The target is an HTH hxlR-type domain-containing protein from a Candidatus Woesearchaeota archaeon.

Target sequence: MLESYNVLFEIMEELGKKWVVPLLVFLLFYERTNFSEIKKHLRVTSRALSKKLKLLEALGLVEKIMVDNPRRVFYTLSQKGKDLSQMLLGFGTNIVK

Starting nanobody, numbered sequentially along the chain: QVQLQESGGGLVQAGGSLRLSCAASGTISSIDPMGWYRQAPGKERELVAGIVGVGITIYADSVKGRFTISRDNAKNTVYLQMNSLKPEDTAVYYCAVRVFSGGGGSRLTTYWGQGTQVTVSS

The two are predicted to dock like this:
């Protein structure tokens, strides 16, 4: 019970941050993409993006995919990340309209 | 089952304008992301512009300030107004929608149009 509240609080805190929705929307339009493409699109520093992606991965909203030959790292929305995005977009539509 | 029909492509001189339209048939929601992608010969398909929800938009850096995406939810139609066109914009432009799947509502299914050619001459 208390641990569930902690996870919820962390998710809500992240959702309140300025560029989180732009990141989620970007990932909705790509099935997977790399760090450089995300950074270029969001116009954020590497340090800020790295910290955010690590946190979203720890929250289970983003997945990191590693491939070899050549070594490449991709990011994609997890199943939970897609579910959350659907809920947020539905909620925002009802509030703003 | 969603079907997409693009229109509005063609040949235009550099500096000119075109307006692309994409009409969707079938069941889609305003929260389902819709957008335009393009593919030039020998290159990978890239996102040009997208729109979702209450008018949340996304643009490739190369088209910001020149292209504008809009959506008419009553007609399930998305538009791309392309101004100040450059030869580098020459590509086949594809409309796409990413539908949040039925059942669990937890998956995205992508439907593509057949594409419309845009050619910008110098």

Every structure and outcome here is a prediction model's reading of the interface, and none is a lab measurement.

The first candidate, S106T/L108Y, is predicted to be strongly affinity-reducing. In the parent sequence, these CDR3 residues rest against the target, S106 on Q79 and L108 on K82. Threonine adds a methyl group and tyrosine a broad ring, so crowding is plausible, but the model finds no reliable binding pose in which to check. Neither substitution is kept.

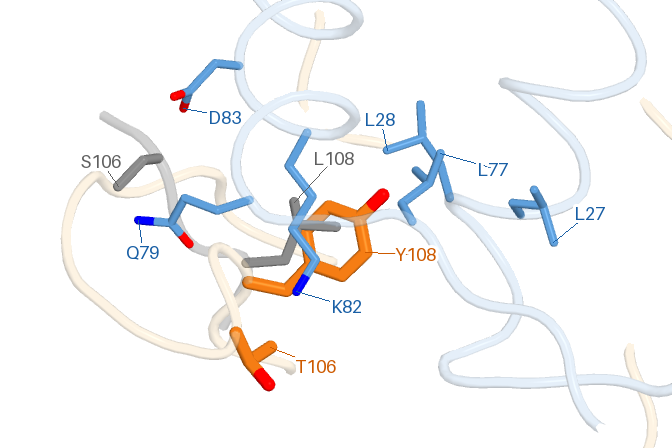
S106T/L108Y overlaid on the parent's pose near target Q79 and K82, with old side chains in gray, new ones in orange and target residues in blue. These views use one predicted model apiece and draw its polar contacts as dashes; the text goes by what most predictions agree on, which may be fewer bonds.

Carrying I31L/I58F/R98K, the binder is predicted to be much weaker than the parent sequence. The parent's I31, in CDR1, touches target L89, while I58, in CDR2, lies against F26, F29 and H41. R98, in CDR3, leans on target F29 and hydrogen-bonds to the backbone of L28 and F29. Lysine keeps the charge but lacks arginine's flat, forked array of hydrogen-bond donors. That may matter, although the candidate has no dependable pose and any of its changes could be responsible.

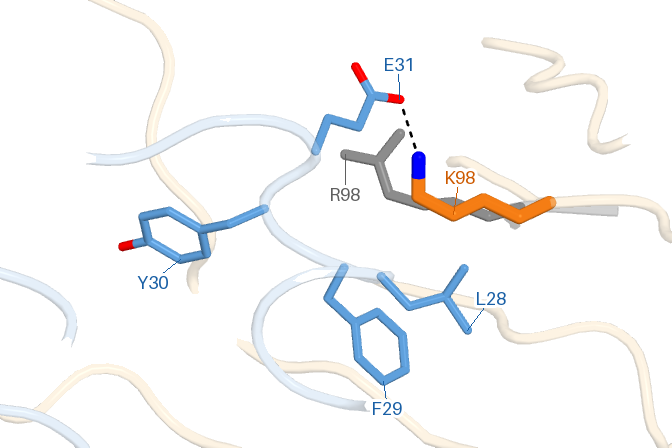
R98K beside target L28, F29, Y30 and E31.

The model suggests that F100Y/L108R/T110S leaves affinity far lower than before, and it cannot place the binder with confidence. The parent's F100 sits among target L28, Q86 and L89, a largely greasy spot where an added hydroxyl might lack a partner. L108R puts a positive charge where leucine met the target's positively charged K82. Both look more disruptive than trimming T110, which only grazes target E31.

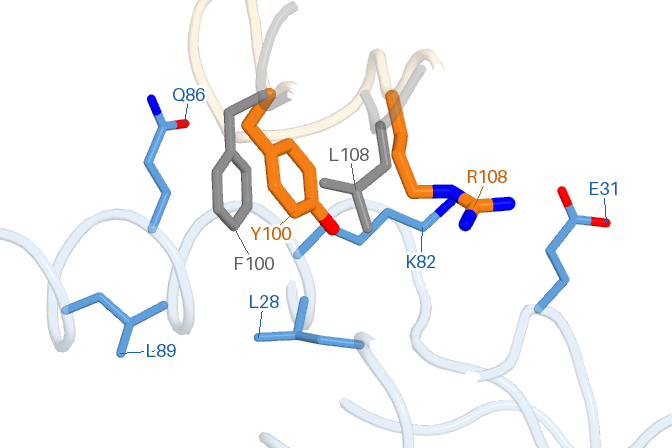
F100Y/L108R overlaid on the parent's pose, near target L28, K82, Q86 and L89.

R98W/S106T/L108E falls in the strongly affinity-reducing class of predictions. Tryptophan is unlikely to reproduce the hydrogen bonds from binder R98 to the target backbone, and threonine again adds bulk beside target Q79. Glutamate at 108 could in principle pair with target K82, but no convincing pose emerges, so any benefit is hidden. The starting design remains the parent.

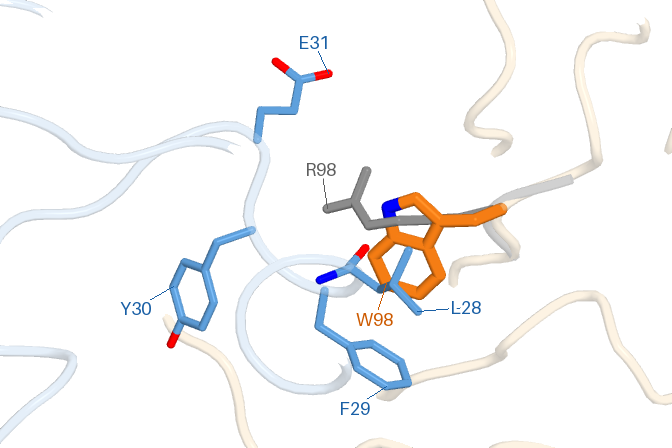
R98W overlaid on the parent's pose, next to target L28, F29, Y30 and E31.

With R107K/T110S, the binder probably has about the same affinity as the parent sequence. Both CDR3 positions are at the fringe of the interface: residue 107 brushes target Q79 and residue 110 brushes E31, before and after. Conservative swaps seem to be tolerated where so little contact is at stake. The parent stays as it is.

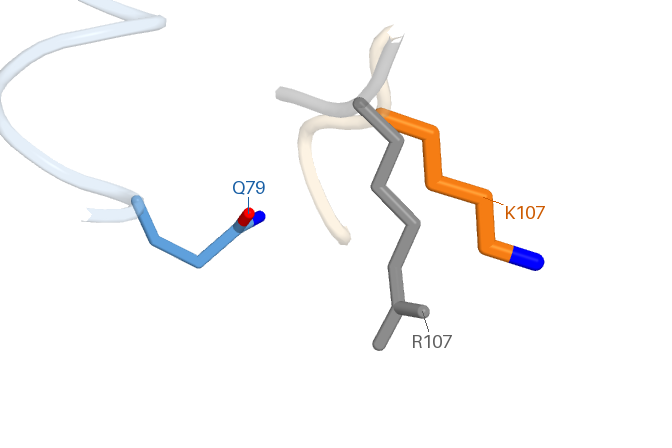
R107K near target Q79.

The model suggests that I58Y/T110S raises affinity far above its previous level. The binder's I58 lay against target F26, F29 and H41. Tyrosine keeps F26 and F29, trades H41 for V25 and L42, and hydrogen-bonds to the backbone of P22 and F26. This chemistry suits the site, with a ring to cover the hydrophobic side chains and a hydroxyl to reach the main chain of the target's helix.

The surrounding interface adjusts too. Binder E44 gains a salt bridge to target R72, and binder L47 picks up F26. On the other hand, binder E46 approaches the like-charged target E37, I56 loses target V25, and R98 loses its hydrogen bond to F29. S110 still only skims target E31, and T110S was part of the neutral candidate, so tyrosine is the likely source of the gain. Both substitutions enter the parent sequence.

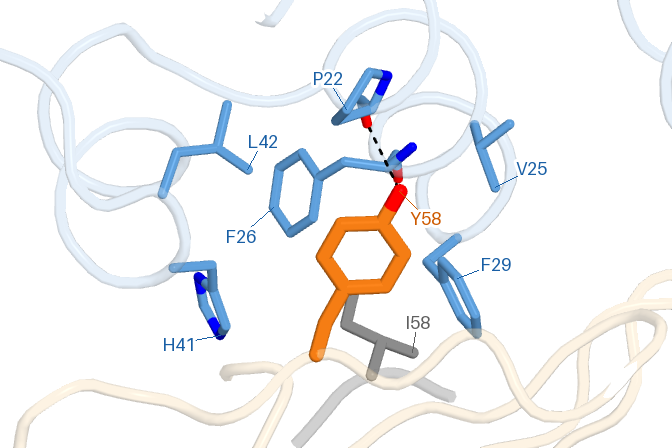
I58Y among target P22, V25, F26, F29, H41 and L42.

G50I/S106Y is classed as strongly affinity-reducing in the prediction. In the new parent, G50 of CDR2 sits at the edge of target F29, while S106 makes a backbone hydrogen bond with Q79 and both touches and hydrogen-bonds to D83. Each substitution puts a large side chain in place of a very small one. Lack of room is a reasonable guess, though there is no trustworthy pose to confirm it.

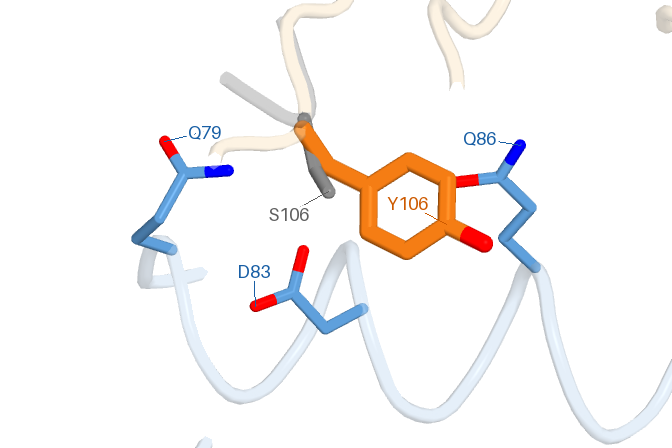
S106Y overlaid on the parent's pose, by target Q79, D83 and Q86.

Carrying I31V/Y59L/F100Y, the binder is expected to be far weaker than the parent sequence. Valine shortens the side chain that meets target L89, and leucine replaces a CDR2 tyrosine that has only glancing contact with K40 and H41. F100Y again brings a hydroxyl toward target L28, Q86 and L89. Both candidates containing it lack a credible pose, which casts suspicion on it without separating it from its companions.

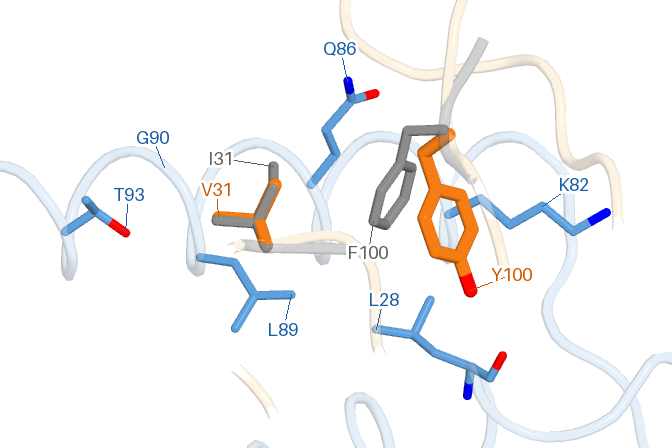
F100Y and I31V overlaid on the parent's pose, near target L28, Q86 and L89.

According to the model, I51V/G104I/L108M leaves affinity higher than before. The clearest change is in CDR3, where G104 had no consistent contact and isoleucine now lies across target D83, Q86 and M87. A branched hydrophobic side chain can cover methionine and the carbon portions of its polar neighbors. The loop also gains backbone hydrogen bonds, from G102 to target Q86 and from G105 to D83, while S106 gives up its hydrogen bond to D83. In the framework, binder Y37 now touches target Y30.

M108 meets target L28 and K82 just as leucine did in the parent, and V51 stays marginal to F29. The new contacts point toward I104, but the three substitutions are not tested separately. All three are carried forward.

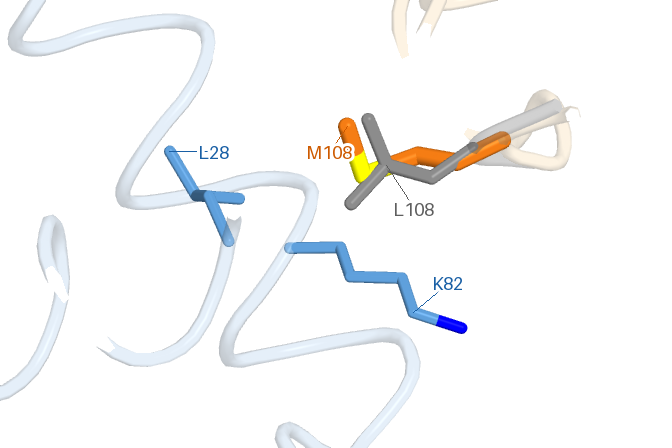
L108M against target L28 and K82.

The prediction for Y59T/F100E/I104Y is strongly affinity-reducing, with no settled pose. The parent's Y59 is peripheral, but F100 covers target L28 and Q86, and glutamate would put a charge against that leucine. Tyrosine at 104 may also fit less well over target D83, Q86 and M87 than the more compact isoleucine.

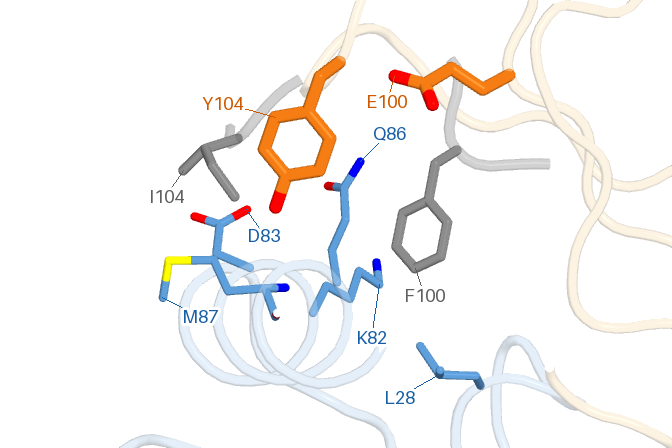
I104Y and F100E overlaid on the parent's pose, near target L28, D83, Q86 and M87.

With G50D/G102R, the binder is probably much weaker than the parent sequence. Aspartate brings a charge next to the ring of target F29, and arginine replaces a glycine that makes a backbone hydrogen bond with Q86. Glycine allows close approaches and backbone angles that other residues find difficult, which could matter at either site. The model offers no firm placement to tell them apart.

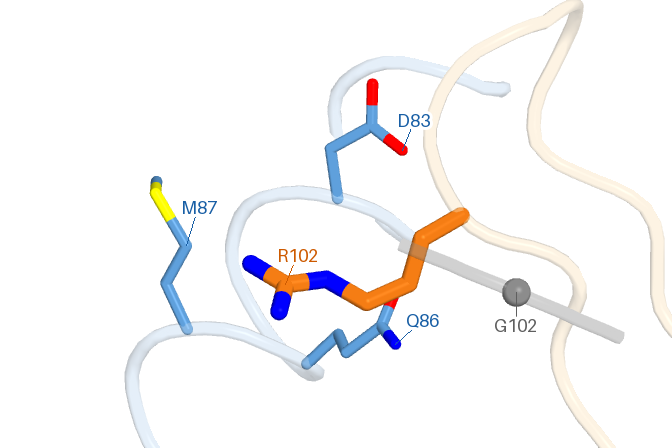
G102R overlaid on the parent's pose, facing target D83, Q86 and M87.

The model suggests that R98G/G103A leaves affinity far below the parent's. By now binder R98 hydrogen-bonds to the backbone of target L28 and Y30, rests on F29 and E31, and forms a salt bridge with E31. Glycine removes the side chain behind these interactions, whereas G103A adds just a methyl group at a position that hardly meets target Q86. Losing the arginine is the likelier reason that no reliable pose remains.

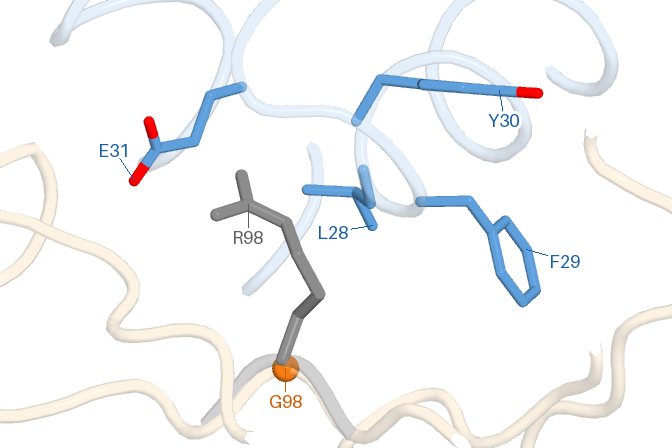
R98G overlaid on the parent's pose, beside target L28, F29, Y30 and E31.

V51I/S110K is predicted to be strongly affinity-reducing. The parent's V51 and S110 make only faint contact with target F29 and E31, respectively, and lysine might even be expected to complement that glutamate. Yet the binder has no confident placement, and the contacts do not explain why. Isoleucine at 51 was tolerated in earlier parents, which tentatively points to the lysine.

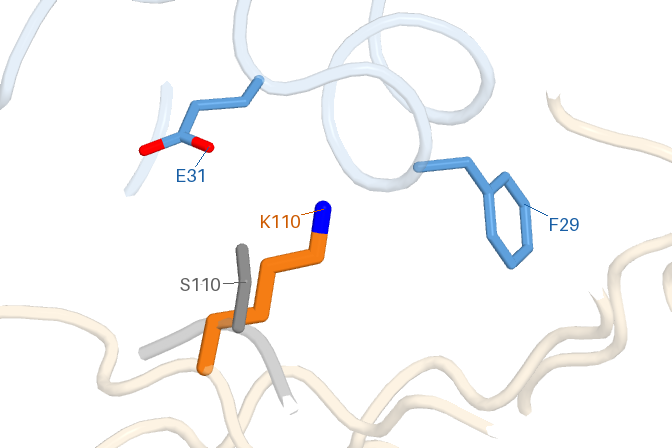
S110K near target F29 and E31.

Carrying V51P/R98G/S110V, the binder is likely to be much weaker than the parent sequence, again without a dependable pose. R98G strips away the side chain that engages target L28 through E31. Positions 51 and 110 contribute little direct contact, although proline could distort the backbone at the base of CDR2. The result fits an important role for R98 without proving it.

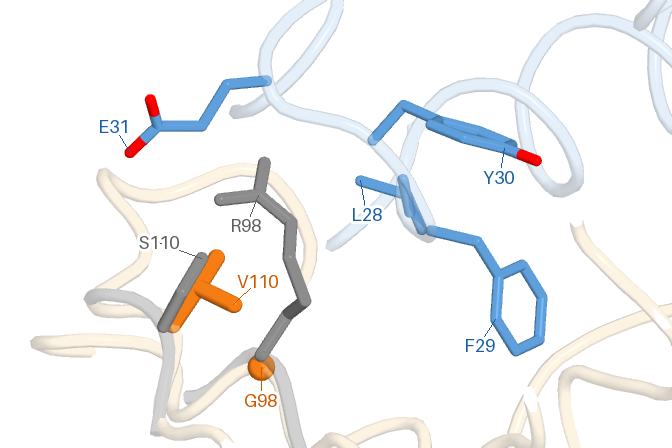
R98G and S110V overlaid on the parent's pose, near target L28, F29, Y30 and E31.

The model suggests that Y58V/G103D sharply lowers affinity. Here a pose survives, so the losses are visible. Binder Y58 hydrogen-bonded to the backbone of target P22 and F26 and nestled among P22, V25, F26, F29 and L42. Valine, shorter and without a hydroxyl, reaches only F29 and H41.

The framework loosens as well: binder Y37 loses target Y30, L47 loses a backbone hydrogen bond with target E37, and A60 loses H41, although F100 in CDR3 regains L89. D103 no longer has glycine's slight contact with target Q86. The aspartate may contribute, but the changes around position 58 support a central role for tyrosine.

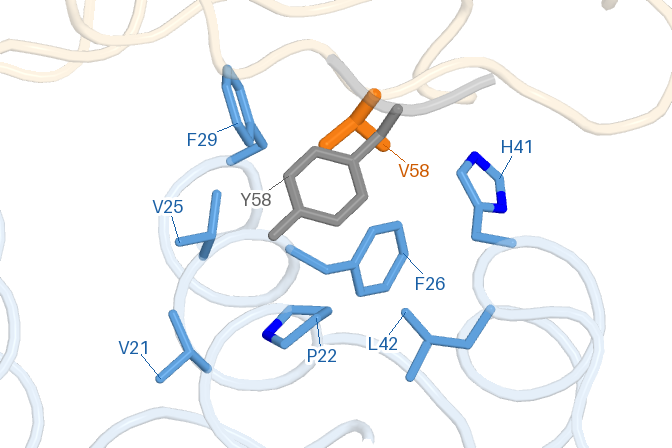
Y58V among target P22, V25, F26, F29, H41 and L42.

Y58Q/G102D is classed by the model as strongly affinity-reducing. Glutamine can donate hydrogen bonds, but it lacks the ring that binder Y58 lays against target V25, F26 and F29. Aspartate at 102 may disturb the backbone hydrogen bond with target Q86 and adds negative charge in the region of D83. With no reliable pose, either could account for the drop.

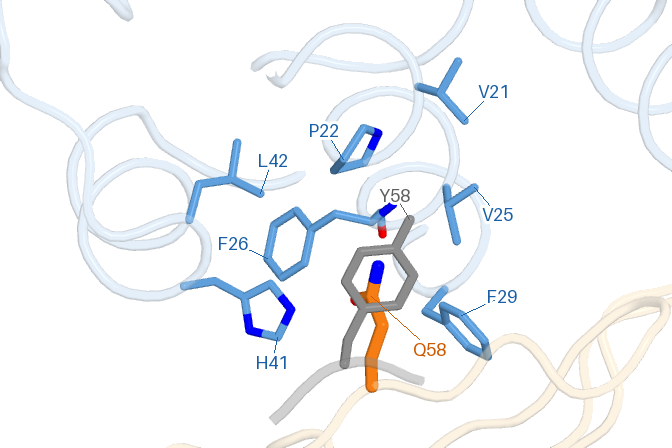
Y58Q near target P22, V25, F26, F29 and L42.

The best design overall is therefore the parent carrying I51V/I58Y/G104I/L108M/T110S. It is predicted to bind far better than the starting nanobody, with moderate confidence in the modelled interface.

Final sequence: QVQLQESGGGLVQAGGSLRLSCAASGTISSIDPMGWYRQAPGKERELVAGVVGVGITYYADSVKGRFTISRDNAKNTVYLQMNSLKPEDTAVYYCAVRVFSGGIGSRMTSYWGQGTQVTVSS

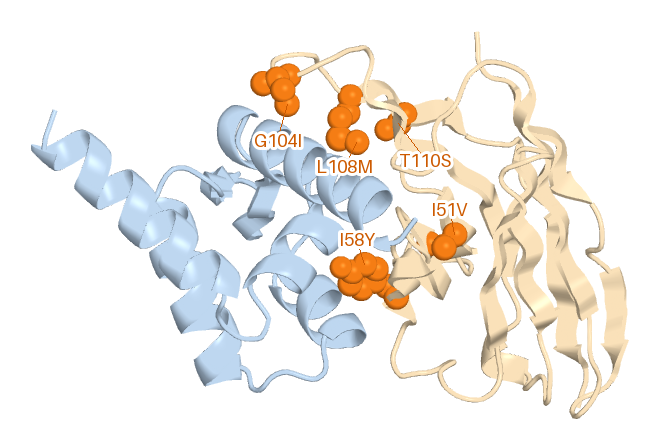
The whole final complex, with the target in pale blue, the binder in pale orange and side chains that differ from the start as orange spheres.

For this target, the predictions favor a binder that covers the hydrophobic patch around V25, F26, L28 and F29 and hydrogen-bonds to the nearby backbone. Tyrosine at binder position 58 does both, and arginine at 98 adds backbone hydrogen bonds and a salt bridge to target E31. Binder P33, Y37, L47 and V52 surround target F29, while the acidic framework residues E44, E46 and D61 pair with target R72, K40 and R43, respectively.

Along the target helix from Q79 to V96, the favored binder presents hydrophobic side chains: phenylalanine at 100, isoleucine at 104, methionine or leucine at 108, and I31 and V54 toward the far end. Small residues at 102, 105 and 106 let CDR3 form backbone hydrogen bonds with that helix.

The predictions argue against removing Y58 or R98, making position 100 more polar, and adding bulk or charge at 50, 102 or 106. Fringe positions such as 107 and 110 appear to accept conservative swaps, but not necessarily larger ones. Each warning comes from combined substitutions, so it is firmer for the combinations than for any single residue.